# Designing a minibinder against a Chloroflexota transposase domain

The target is the transposase putative helix-turn-helix domain-containing protein from Chloroflexota.

Target sequence: MIRGYRGELDLNNAQKTRCRKHAGAARWAFNYGLRRKQEAYKAGQKTPTAIDLHREINALKPSEPWMREVSKCAFQEGLRDLDAAFKHFFRKCRLKKAGTWKGKCGYPRFKSRKKAIGGARFTGSIRVSPDAIQLPRLGLLRLKEHGYFPLNSKISSATIHEQAGRWFVSICVHEEAKDPSQPEVTSLALTLA

Starting binder sequence: MDEFSFKNEEDRELFDRKFREFLEIYDEFLEEERKGPNSPKYNEVFAKLERHFMGLRDRFRKR

Nobody has measured binding here; every structure and outcome is a computational prediction.

## 1. M54->L

The starting design is our baseline. On its second helix, M54 rests against target K37, Y41 and F86. Is M54->L an upgrade for binding?

Result: No, it is a large predicted downgrade. Leucine keeps target K37 and Y41 but loses F86. Although similarly hydrophobic, it is shorter and branched, so it probably lacks the reach.

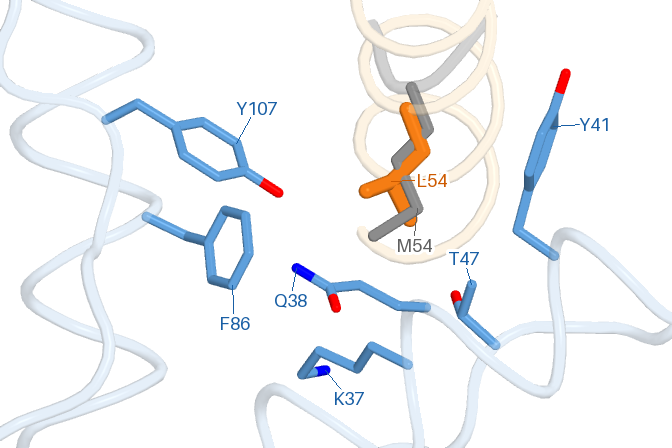
M54->L near target K37, Y41 and F86, with the old side chain gray, the new one orange and target residues blue. Dashes in these pictures mark polar contacts in a single prediction; the text goes by what most predictions agree on, which may be fewer bonds.

## 2. D2->Y + F29->Y + F46->M + E50->K

Binder D2 has no lasting partner, F29 meets target K87, and F46 covers target D83, F86, K87 and F90. Binder E50 forms a salt bridge with target K37. Would you expect these substitutions to loosen the hold?

Result: Yes, the predicted hold loosens greatly, and no reliable binding arrangement emerges. Placing lysine near target K37 and removing a well-packed ring are both plausible causes.

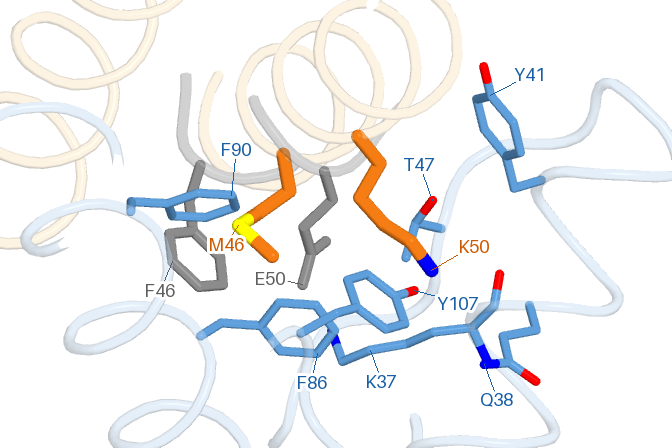
E50->K and F46->M near target K37, T47, F86 and F90.

## 3. F19->Y + F22->Y + E33->L + M54->E

On the binder's first helix, F19 touches target C93 and K97, F22 touches target F90 and C93, and E33 pairs with target K87. Binder M54 meets target K37, Y41 and F86. Does this combination help or hurt?

Result: It hurts predicted binding badly, leaving the binder's placement uncertain. It adds polarity to hydrophobic contacts and removes a salt bridge, and either could be responsible.

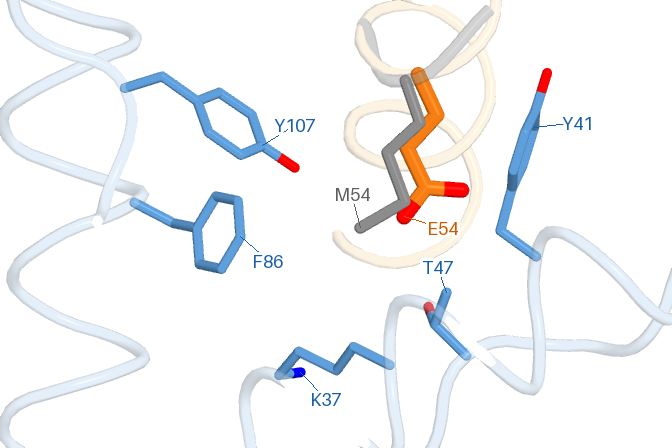
M54->E, laid onto the baseline's pose, near target K37, Y41 and F86.

## 4. F22->V + L23->E + Y26->S + E33->W

Binder F22, L23 and Y26 together cover target F90, R91, C93 and R94, while binder E33 pairs with target K87. Does this candidate weaken or strengthen the grip?

Result: It weakens the predicted grip severely, and the complex cannot be modelled with confidence. Valine and serine probably leave empty much of the space the rings fill, though no substitution is tested alone.

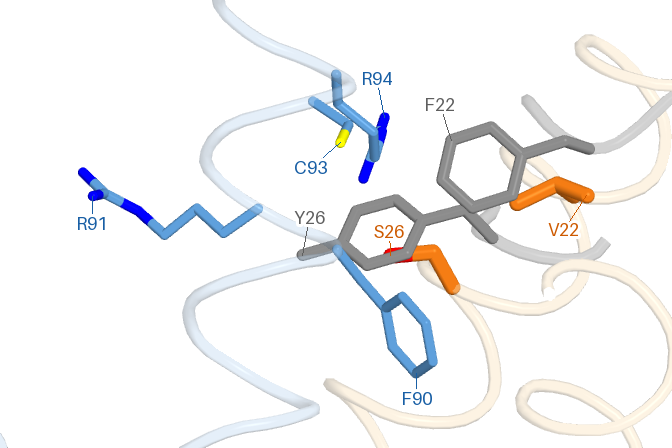
Y26->S and F22->V beside target F90, R91, C93 and R94.

## 5. D16->L + D27->E + A47->P + R57->L

Binder D16 and A47 only graze target K97 and T47, respectively. Binder D27 forms a salt bridge with target R94, and binder R57 leans on target Y107. Is this set an upgrade?

Result: No, it is a steep predicted downgrade, with no dependable pose. Proline is a natural suspect because it interrupts a helix's backbone hydrogen bonds, but the other substitutions may contribute.

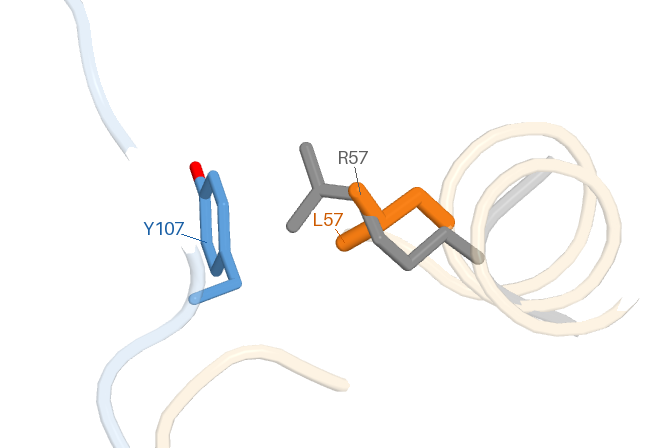
R57->L beside target Y107.

## 6. M54->E

Return to binder M54, among target K37, Y41 and F86. Would you expect M54->E alone to loosen the hold?

Result: Yes, the modelled hold loosens sharply, and the binder finds no clear placement. Despite the nearby lysine, this site seems to want nonpolar bulk, and burying a carboxylate is costly.

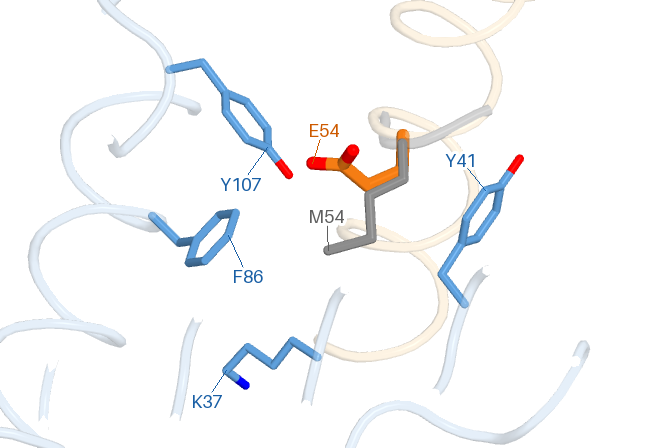
M54->E, laid onto the baseline's pose, among target K37, Y41, F86 and Y107.

## 7. D27->E + L49->V

Binder D27 pairs with target R94, and binder L49, on the second helix, touches target F90. Does D27->E + L49->V help or hurt?

Result: It hurts predicted binding greatly. Both new residues keep those partners, so their own contacts do not explain the drop. Elsewhere, binder M1 loses target C105 and binder F22 loses target C93, which may reflect a shifted fit.

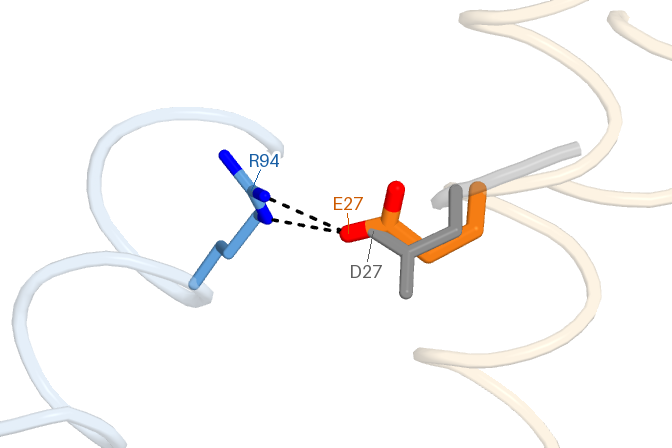
D27->E beside target R94.

## 8. Y26->W

Binder Y26 lies against target F90, R91 and R94. Can you tell whether Y26->W weakens or strengthens the grip?

Result: It weakens the predicted grip considerably. Tryptophan keeps those neighbors and adds target K87, but binder M1 and F22 again lose target C105 and C93. The larger ring may nudge the helix out of position.

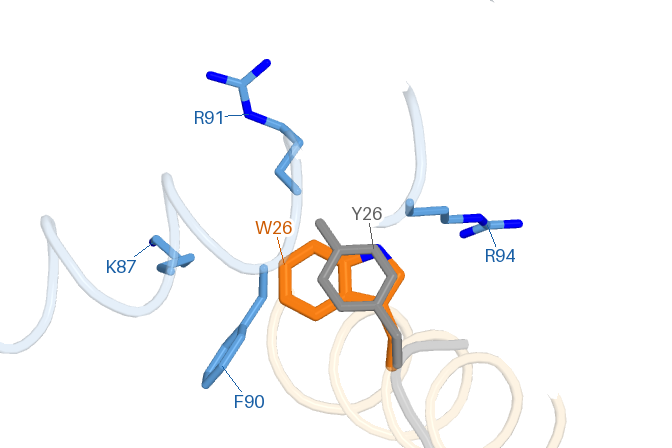
Y26->W among target K87, F90, R91 and R94.

## 9. D27->Q

Glutamine puts a neutral amide where binder D27 forms its salt bridge with target R94. Is D27->Q an upgrade?

Result: No, it is a predicted sideways move, and the baseline stays. Glutamine makes no lasting target contact, which suggests that this salt bridge adds little, as is common where water competes for the charges.

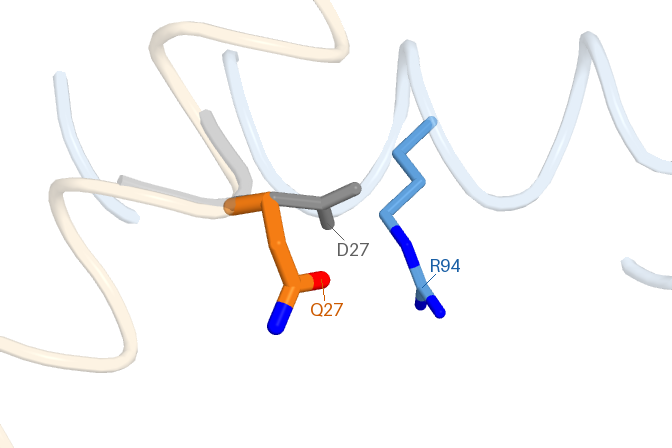
D27->Q beside target R94.

## 10. F19->M + R51->N

Binder F19 rests on target C93 and K97, while binder R51 only brushes target Y41, Q45, K46 and T47. Would you expect this pair to loosen the hold?

Result: No, the predicted hold tightens, and this becomes the baseline. Binder N51 hydrogen-bonds to target T47, while M19 scarcely reaches target K97. A short neutral amide may suit this lysine-rich area better than arginine, though either substitution could supply the gain.

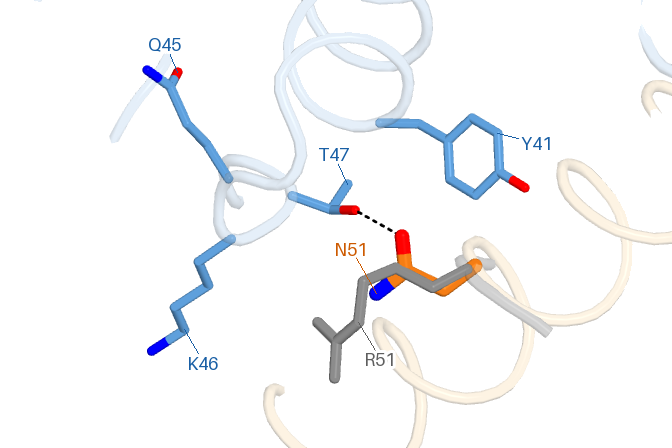
R51->N near target Y41, Q45, K46 and T47.

## 11. M19->F + D27->S + G55->A + D58->A

In the new baseline, binder M19, D27 and D58 graze target K97, R94 and Y41, respectively. The backbone of binder G55 hydrogen-bonds to target Y41. Does this combination help or hurt?

Result: It hurts predicted binding badly. Binder F19 regains target C93 and K97, but A55 lacks the hydrogen bond, and binder F22 loses target C93 and R94. Those losses may outweigh the restored packing.

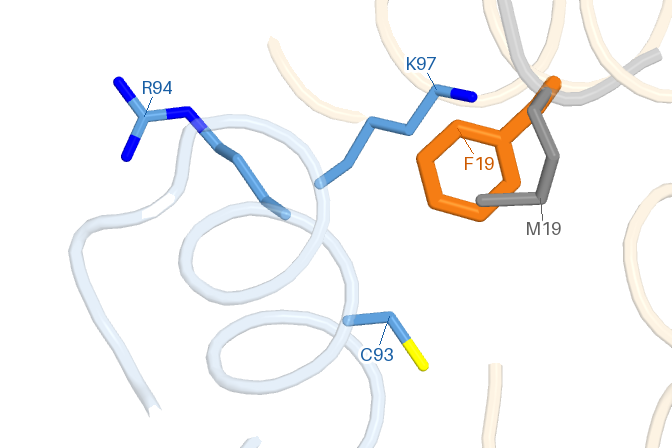
M19->F near target C93, R94 and K97.

## 12. D27->A + E33->Q

Binder D27 lightly touches target R94, and binder E33 forms a salt bridge with target K87. Does neutralizing both weaken or strengthen the grip?

Result: It weakens the predicted grip. Alanine has no stable partner, and glutamine only skims target K87. Since binder position 27 tolerates losing its charge in candidate 9, the broken bridge at position 33 is the likelier cause.

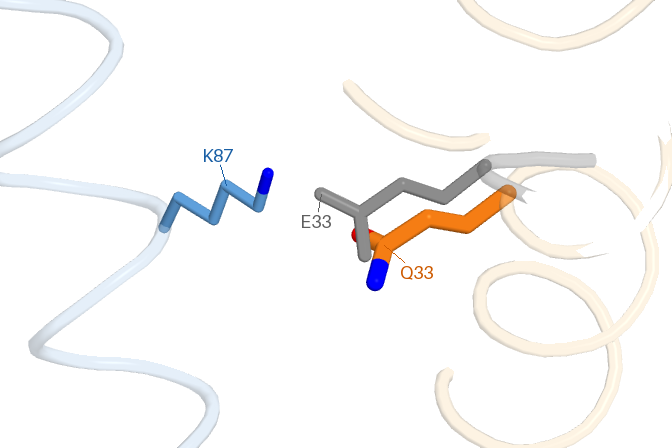
E33->Q beside target K87.

## 13. L30->F + A47->L

Binder L30 just reaches target R94, and binder A47 just reaches target T47. Is enlarging both an upgrade?

Result: No, it is a large predicted downgrade, without a trustworthy pose. A light contact need not mean spare room, and either larger side chain may crowd the interface.

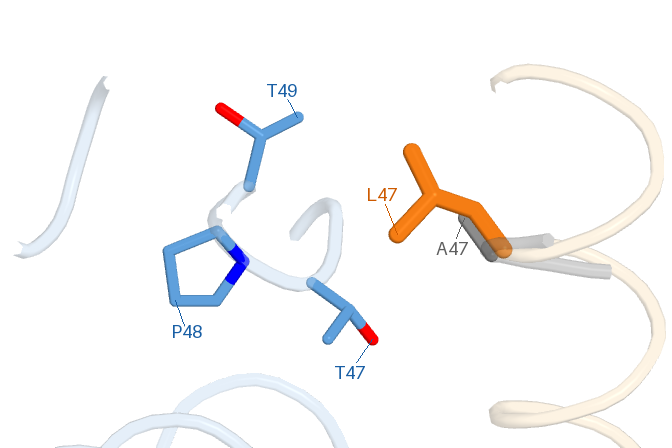
A47->L near target T47, P48 and T49.

## 14. F53->E + R57->V

On the second helix, binder F53 nestles against target F89, F90 and C93, and binder R57 meets target Y107. Would you expect this pair to loosen the hold?

Result: Yes, the computed hold loosens greatly. Glutamate stays against target F89 and F90 but loses C93, while valine touches target F89 and Y107. A charge buried among aromatic rings is the probable cost, although valine's effect is not isolated.

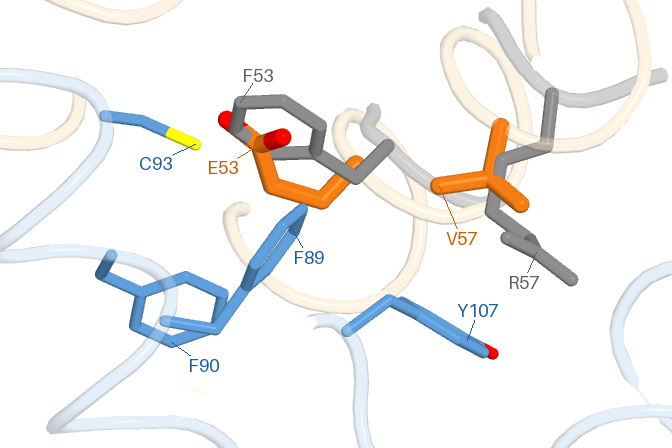
F53->E and R57->V near target F89, F90, C93 and Y107.

## 15. M54->F

In the current baseline, binder M54 touches target Q38 and Y41. Does M54->F help or hurt?

Result: It helps predicted binding and joins the baseline. The ring keeps both neighbors and adds target L34, K37 and F86. Elsewhere, binder E3 gains a salt bridge with target R109, while binder N51 loses its hydrogen bond. Phenylalanine apparently fills a pocket too deep for leucine and too nonpolar for glutamate.

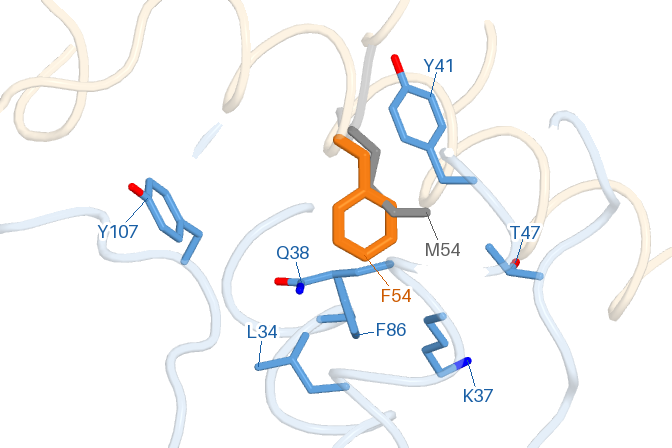
M54->F among target L34, K37, Q38, Y41 and F86.

## 16. R57->Y

Binder R57 now hydrogen-bonds to target Q38 and lies against target Y107. Does R57->Y weaken or strengthen the grip?

Result: It weakens the predicted grip. Tyrosine retains only target Y107, and binder E3 loses its bridge to target R109. The rigid ring probably cannot span both partners as flexible arginine does.

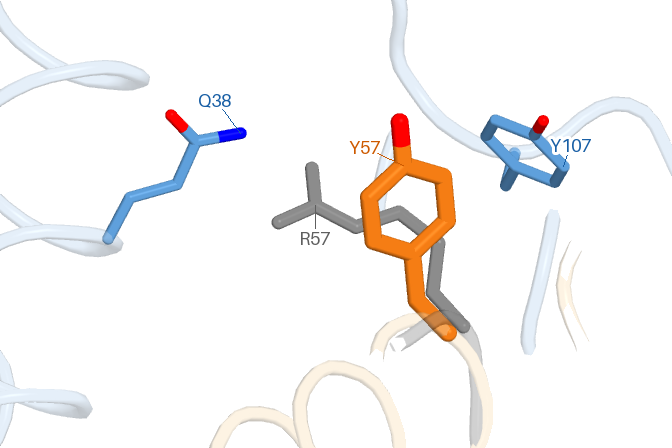
R57->Y beside target Q38 and Y107.

## 17. L14->E + F22->L + E50->Q + R57->Y

Binder L14 has no regular target partner, F22 touches target F90 and C93, and R57 meets target Q38 and Y107. Binder E50 pairs with target K37 but also sits near negatively charged target D83. Is this set an upgrade?

Result: Yes, it is a predicted upgrade, and all four substitutions enter the baseline. Binder Q50 hydrogen-bonds to target K37, L22 keeps target F90, Y57 keeps target Y107, and E14 remains unengaged. Relieving repulsion from target D83 may explain the gain, but that is not isolated. R57->Y, unfavorable alone, may simply be carried along.

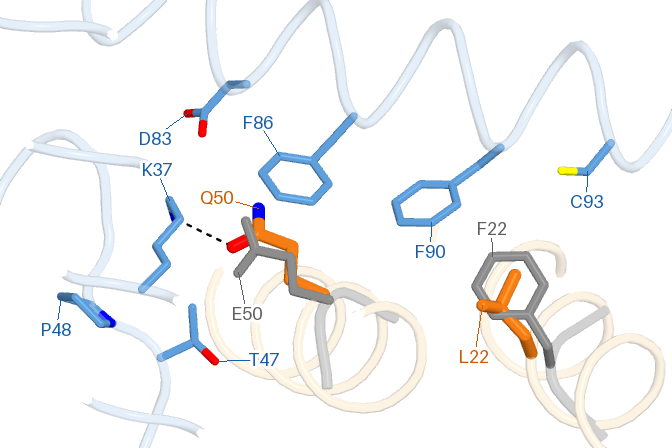
E50->Q and F22->L near target K37, D83, F86 and F90.

## 18. L22->F + N43->L

Binder L22 touches target F90, and binder N43, on the second helix, touches target T49. Would you expect this pair to loosen the hold?

Result: Yes, the predicted hold loosens sharply. Phenylalanine still meets target F90, but L43 only grazes target T49 and I51, and binder F4 loses target F89 and Y107. Earlier baselines accommodate F22, so suspicion leans toward the loss of polar asparagine.

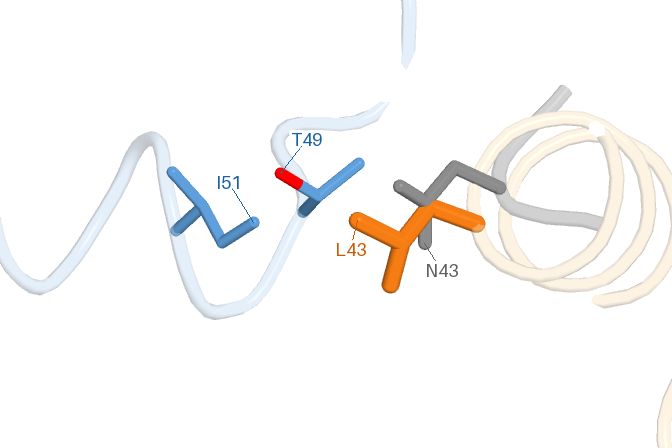
N43->L near target T49 and I51.

## What the predictions favor

The best design is candidate 17, predicted to bind far better than the start. It carries L14->E + F19->M + F22->L + E50->Q + R51->N + M54->F + R57->Y.

Final binder sequence: MDEFSFKNEEDREEFDRKMRELLEIYDEFLEEERKGPNSPKYNEVFAKLQNHFFGLYDRFRKR

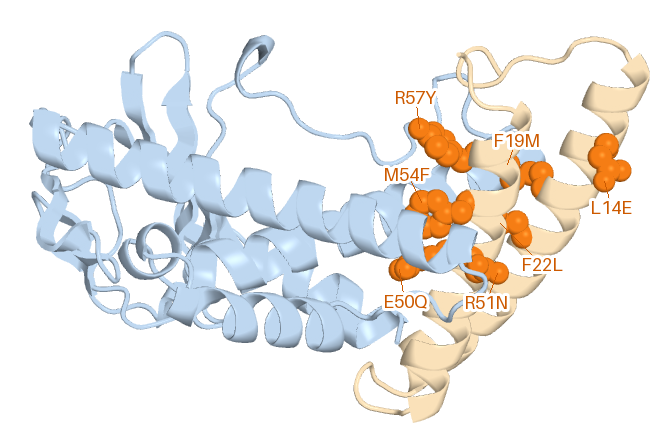
The final complex, with the target pale blue, the binder pale orange and side chains that differ from the start as orange spheres.

The predictions favor a hydrophobic binder face, made of L22, Y26, F46, L49 and F53, over target F86, F89 and F90. The clearest single gain is phenylalanine at binder position 54, reaching from target Y41 to L34 and F86.

Around that core, they favor an acid at binder position 33 facing target K87, and neutral amides at positions 43, 50 and 51, although this evidence comes from combined substitutions. The charge at binder position 27 appears dispensable.

On the binder, they disfavor leucine or glutamate at 54, tryptophan at 26, and tyrosine as a lone replacement for arginine at 57. More tentatively, they argue against a charge at 53 and against proline or added bulk at 47.